The target is a nucleotidyltransferase domain-containing protein from Pseudomonadota.

Target sequence: MTGMDLTPEQGATLQVLLRRFLPGVTVWAYGSRVKGTARPYSDLDLMVFTTPAQSSLVSELREALDESNLPFLVDVLVWDDLPASFHRNIEEKYAVVQEGNENQR

Starting nanobody, numbered sequentially along the chain: QVQLVESGGGLVQAEGSLRLSCLVSGDTSNVLVLGWYRQAPGKQREFVARIDVVGYLRYADSVRGRFTISKDNSKKTLYLQMGSLQPEDTAVYYCRLRDFGEYWGQGTQVTVSS

Predicted starting complex, target first:
Amino acid sequence: MTGMDLTPEQGATLQVLLRRFLPGVTVWAYGSRVKGTARPYSDLDLMVFTTPAQSSLVSELREALDESNLPFLVDVLVWDDLPASFHRNIEEKYAVVQEGNENQR
Amino acid sequence: QVQLVESGGGLVQAEGSLRLSCLVSGDTSNVLVLGWYRQAPGKQREFVARIDVVGYLRYADSVRGRFTISKDNSKKTLYLQMGSLQPEDTAVYYCRLRDFGEYWGQGTQVTVSS
């Protein structure tokens, strides 16, 4: 996981869970782990680009992250749930954790 | 800027209840998460409960079923209703607000006697 201040093991754990619950969904990281100011226990902030039909998958992902061996909290917010002013702040600095596969053809 | 002021702490007997309040002042237009953390003497500050901008709730396993987080947007106040309190709940309780920065209150002491 490039640019997120995670160990390789932590990045692998994150990727397994994202592929399991949100396959093909764009996921961004933001916050201290992207800005280079994170400590080992700092939150990991994720933005997921899910549709309303996927809301149960987001809930299941949150539970799985909570039960994982990651030593920090993982915040998961849905892009379309936030007003436009929040979008601008996140767009200033983020890292792509998972590429969406929209427009496959 | 944002300021957070906790209140409602005190001394309570085991199995008792307390309600903590956190008054939020300042610019709250970009609040992403409001929550409670606690720190017992000699321990690291630990997560207790939080509510995000869309109302999603999370609790630490140690308090699930005993504590309830809530907010009243009209009063700009975050609450923590604590029930079935035990001596291990003794700590300074802190309110935390995350927008794209982070803010903490000064804390309120909760002491649970056996």

All structures and binding effects described here are computed, not measured.

## Round 1: V31I

Does the nanobody substitution V31I improve or worsen binding to the target? Neither; it is predicted to be neutral.

In CDR1, V31 only grazes the target's F86, and so does isoleucine. The extra carbon seems to find nothing to fill. The starting design remains the baseline, the best design so far, on which each round builds.

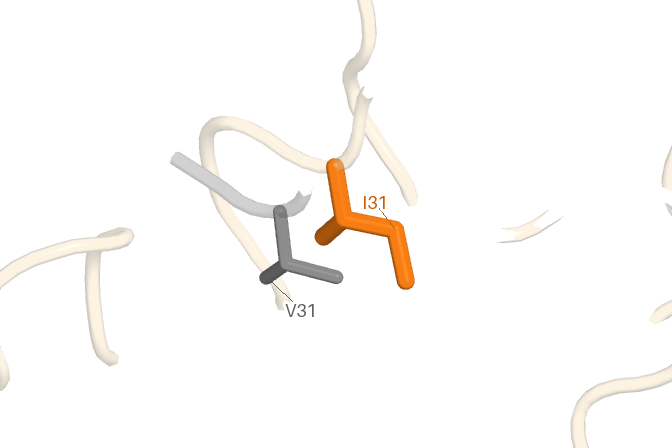
V31I has no target residue near enough to draw; close-ups show the old side chain in gray, the new in orange and target residues in blue. Throughout, dashed lines are the polar contacts of just the one model drawn; the discussion ignores those that don't recur across predictions.

## Round 2: Y56R

Does the Y56R variant retain less affinity than the baseline? Yes, it is predicted to retain less.

Y56, in CDR2, lies against R62 on a target helix. With arginine there, the complex cannot be modelled with confidence. Setting one positive charge beside another is a plausible cause. Y56 stays.

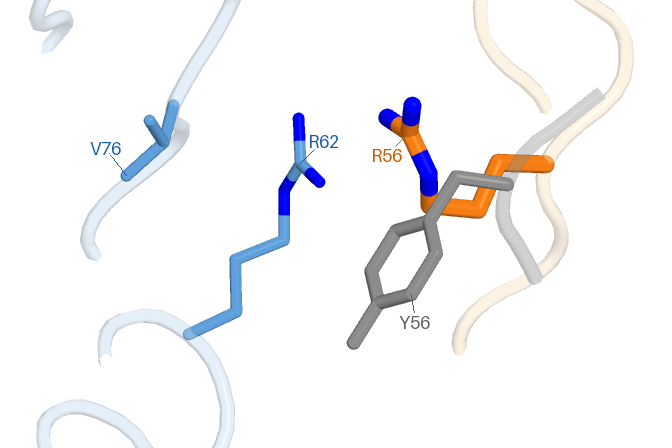
Y56R is shown with the target's R62 and V76.

## Round 3: L32Q

Is L32Q affinity-enhancing, affinity-reducing or affinity-neutral? Strongly affinity-reducing, by prediction.

L32, in CDR1, rests on the target's L77 and F86, a hydrophobic patch spanning a strand and a helix. The glutamine variant has no reliable pose. Its polar amide probably suits this greasy surface poorly, and leucine is kept.

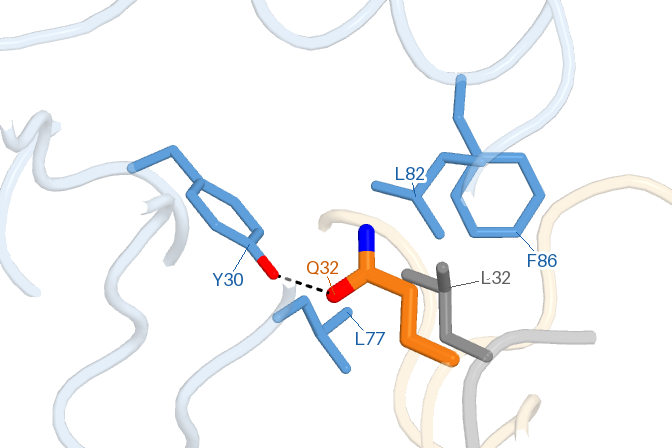
L32Q is shown with the target's Y30, L77, L82 and F86.

## Round 4: Y56M

What is the expected binding outcome of Y56M? It is likely impaired relative to the baseline.

The tyrosine ring meets the target's R62, whereas methionine leaves the binding position uncertain. Methionine is uncharged, so repulsion cannot explain both losses at this position. A flexible chain may simply be a poorer partner for R62 than tyrosine is. The baseline stands.

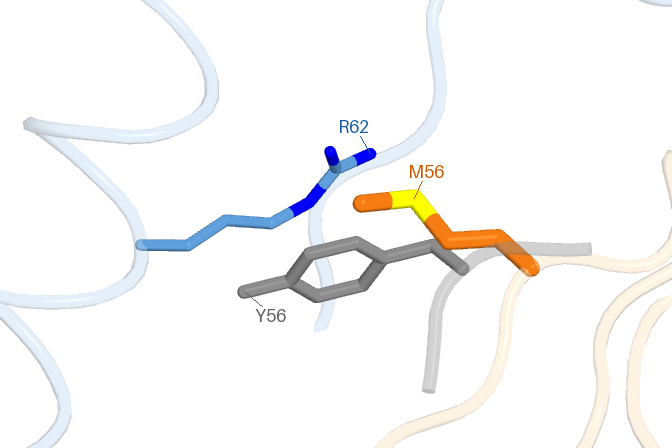
Y56M is shown with the target's R62.

## Round 5: N30L/V31I/Y56R

Does N30L/V31I/Y56R bring about stronger binding than the baseline? No, predicted binding weakens.

In the baseline, N30 and, faintly, V31 touch the target's F86, while Y56 meets its R62. The variant gives no dependable structure to compare. Y56R is unfavorable alone and could account for the loss, so little is learned about N30L. None of the substitutions is carried forward.

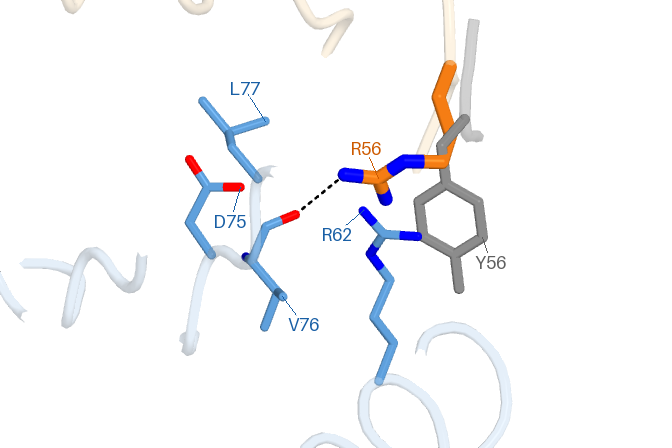
Y56R, one of this round's substitutions, is shown with the target's R62, D75, V76 and L77.

## Round 6: V54D

If V54D is introduced, what happens to binding? It is predicted to decrease.

V54, in CDR2, sits against the target's D81, and the aspartate variant settles into no trustworthy pose. The likely trouble is a carboxylate placed next to another carboxylate. Valine stays.

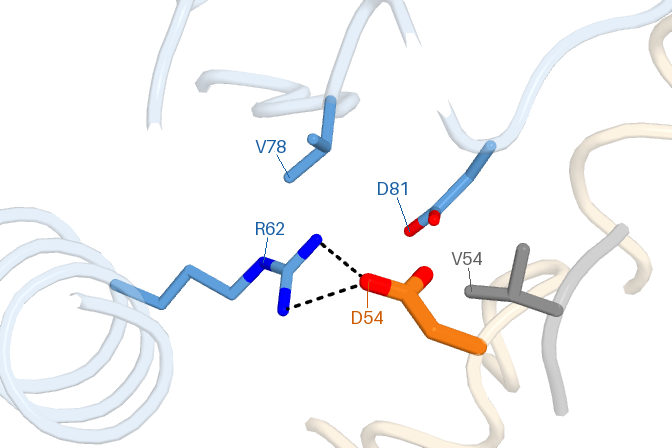
V54D is shown with the target's R62, V78 and D81.

## Round 7: N30L

Does N30L improve or worsen binding? It is predicted to improve it.

N30 touches the target's F86, and leucine covers both F86 and the neighboring S85. A nonpolar side chain probably fits this aromatic helix face better than an amide does. Elsewhere, the binder's V53 reaches target F86, its R58 gains a salt bridge to target D75, and its F100 meets target Y30. The N30L design becomes the baseline.

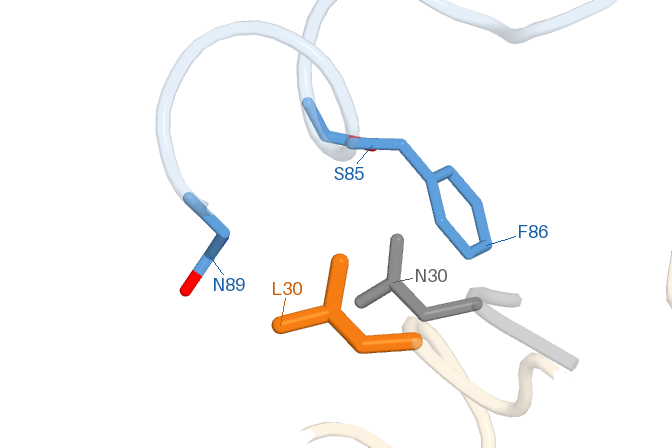
N30L is shown with the target's S85, F86 and N89.

## Round 8: D52L/L57I/R98K

Does the D52L/L57I/R98K variant retain less affinity than the baseline? No, it is predicted to retain about the same.

In CDR2, D52 only brushes the target's L77, while leucine nestles against both L77 and D75. Position 57 makes no lasting contact either way. In CDR3, lysine keeps the salt bridges of R98 to the target's D43, D45 and D75.

The binder's V54 gains contact with target L77, but its R50 loses a salt bridge to D43 and its V53 leaves F86. Gains and losses may cancel, and the baseline is unchanged.

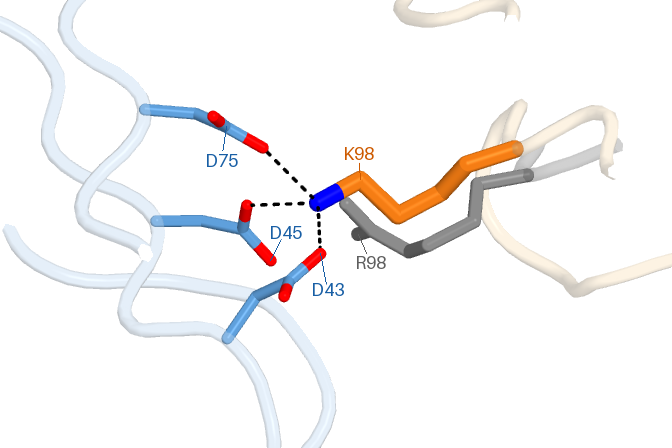
R98K is shown with the target's D43, D45 and D75.

## Round 9: L30M/R58F/R96F

Does L30M/R58F/R96F enhance affinity, reduce it or leave it alone? It is predicted to reduce it sharply.

M30 keeps the target's F86 but lets go of S85. In CDR2, R58 has salt bridges to the target's D66 and D75 and a hydrogen bond to its V74 backbone; phenylalanine gives these up and leans on target R62. In CDR3, R96 pairs with the target's D43, whereas F96 finds no stable partner.

The binder's Y37 picks up a hydrogen bond to D43, but its F100 leaves target Y30. Removing positive charges from an acidic surface is the likeliest cause, though no substitution is tested alone. All are discarded.

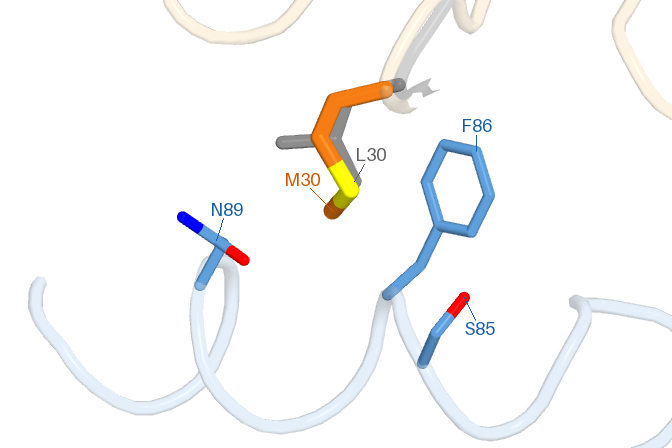
L30M is shown with the target's S85, F86 and N89.

## Round 10: D52L

What binding outcome is expected from D52L alone? It is likely much impaired relative to the baseline.

D52 makes only glancing contact with the target's L77, yet replacing it leaves no convincing pose. The contacts do not explain this. Since the same leucine is tolerated in round 8, its effect appears to depend on the accompanying substitutions. The baseline keeps D52.

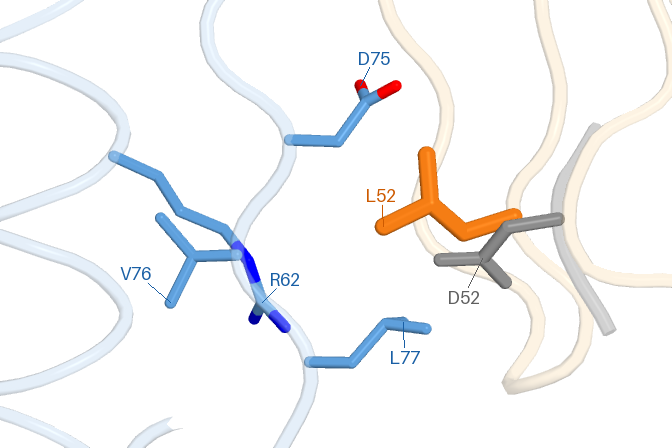
D52L is shown with the target's R62, D75, V76 and L77.

## Round 11: D52L/Y56N/R98K

Does D52L/Y56N/R98K bring about stronger binding? Yes, stronger binding is predicted.

L52 again settles on the target's D75 and L77, N56 takes over the tyrosine's contact with R62, and K98 preserves the salt bridges to D43, D45 and D75. The binder's V54 gains target L77, and its R58 lies against D66. Some contacts go, including binder R50 with target D43 and binder V53 with target F86.

Both combinations that tolerate L52 contain K98, so the slimmer lysine may help accommodate it. Position 56 evidently does not need a ring in this setting, but the gain belongs to the set as a whole. This design becomes the baseline.

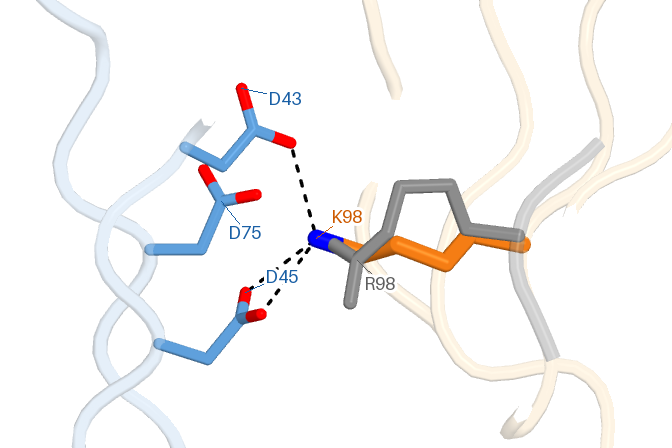
R98K, here accompanying D52L/Y56N, is shown with the target's D43, D45 and D75.

## Round 12: L57I

What happens to binding when L57I is introduced? It is predicted to stay put.

Neither leucine nor isoleucine at this CDR2 position holds a contact with the target, which probably explains why the swap matters little. L57 stays.

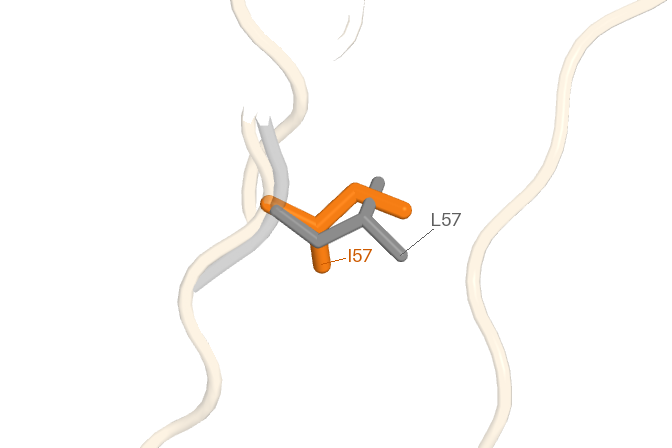
L57I is shown with no target residue close enough to draw.

## Round 13: R58K/R96S/F100D

Does R58K/R96S/F100D improve or worsen binding? It is predicted to worsen it greatly.

In the baseline, R58 pairs with the target's D66 and lies on its L73, and R96 pairs with its D43. F100, in CDR3, sits among the target's Y30, F86, N89 and I90, with a backbone hydrogen bond to K35.

The variant cannot be placed reliably. Serine removes a positive charge, aspartate brings a negative one to a largely hydrophobic site, and lysine lacks arginine's flat head. Any of these could contribute, and none is kept.

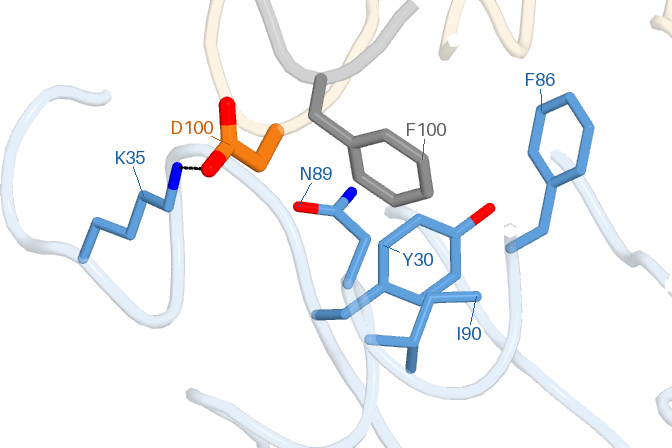
F100D is shown with the target's Y30, K35, F86, N89 and I90.

## Round 14: R50Y/V54Q/N56L

Does the R50Y/V54Q/N56L variant retain less affinity than the baseline? Yes, far less is predicted.

In CDR2, R50 forms a salt bridge with the target's D75, while tyrosine holds no contact. Q54 keeps the target's D81 but loses L77, and L56 only skims its R62.

The nanobody also shifts: its framework residue F47 moves from target L73 to D66, its L30 leaves S85, and its L52 leaves D75. Losing the charge pair and the nonpolar packing may both matter, but their shares cannot be separated. The baseline holds.

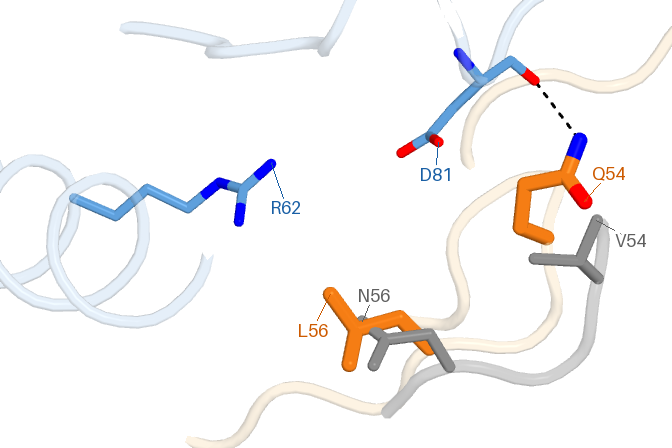
V54Q and N56L are shown with the target's R62 and D81, with the old binder laid onto the new pose.

## Round 15: V33S

Is V33S affinity-enhancing, affinity-reducing or affinity-neutral? It is predicted to be affinity-enhancing.

Valine and serine at this CDR1 position both make only slight contact with the target's D75, so the contacts do not account for the gain. A hydroxyl may be more comfortable than a hydrocarbon near a carboxylate. S33 joins the baseline.

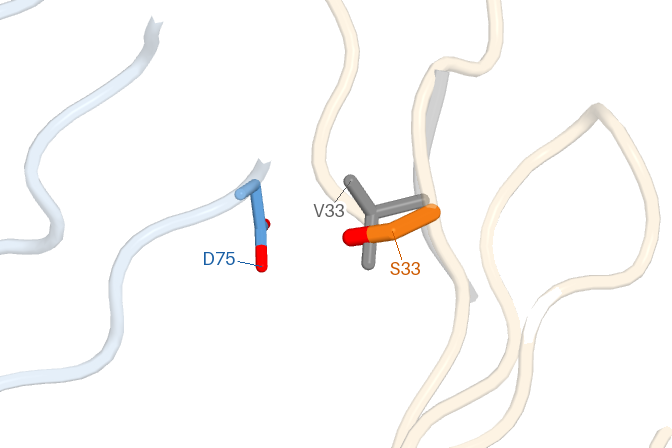
V33S is shown with the target's D75.

## Round 16: S33T

What is the expected binding outcome of S33T? It is likely comparable to the baseline.

Threonine, like serine, just grazes the target's D75. It has roughly valine's shape but keeps a hydroxyl, suggesting that polarity matters more here than size. S33 stays.

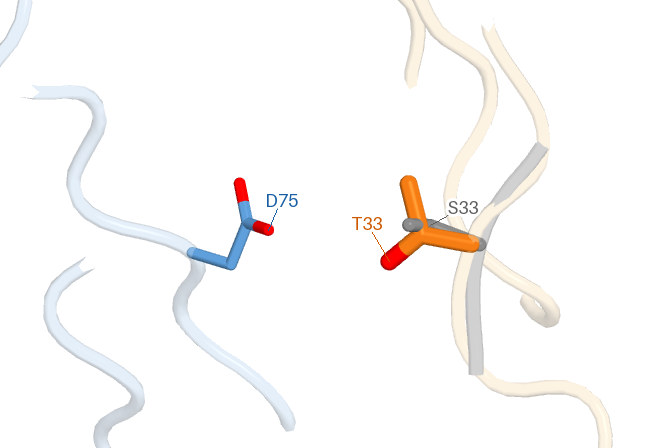
S33T is shown with the target's D75.

## The resulting design

The best design carries N30L/V33S/D52L/Y56N/R98K. It has a confidently modelled interface and is predicted to bind far better than the start.

Final sequence: QVQLVESGGGLVQAEGSLRLSCLVSGDTSLVLSLGWYRQAPGKQREFVARILVVGNLRYADSVRGRFTISKDNSKKTLYLQMGSLQPEDTAVYYCRLKDFGEYWGQGTQVTVSS

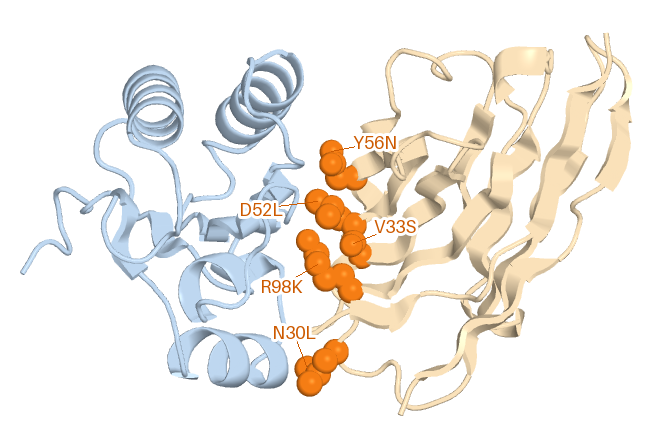
The final complex shows the target in pale blue, the binder in pale orange and the side chains that differ from the start as orange spheres.

## What this target wants

The predictions favor positive side chains facing the target's aspartates: binder R50 at D75, R58 at D66, R96 at D43, and K98 at D43, D45 and D75. Every variant that removes one of these charges fares much worse, although each also carries other substitutions.

They also favor nonpolar cover for the hydrophobic surface. The binder's L30, L32 and F100 gather around target F86, its L52, V53 and V54 lie on L77, and its F47 rests on L73. L52 is tolerated only in combinations that include K98. A small hydroxyl-bearing residue suits binder position 33, and tyrosine or, within the final combination, asparagine suits position 56. Isoleucine makes little difference at 31 or 57.

The computed results argue against glutamine at binder position 32, aspartate at 54, arginine or methionine at 56, and L52 on its own. With less certainty, they also argue against giving up the aromatic ring at 100.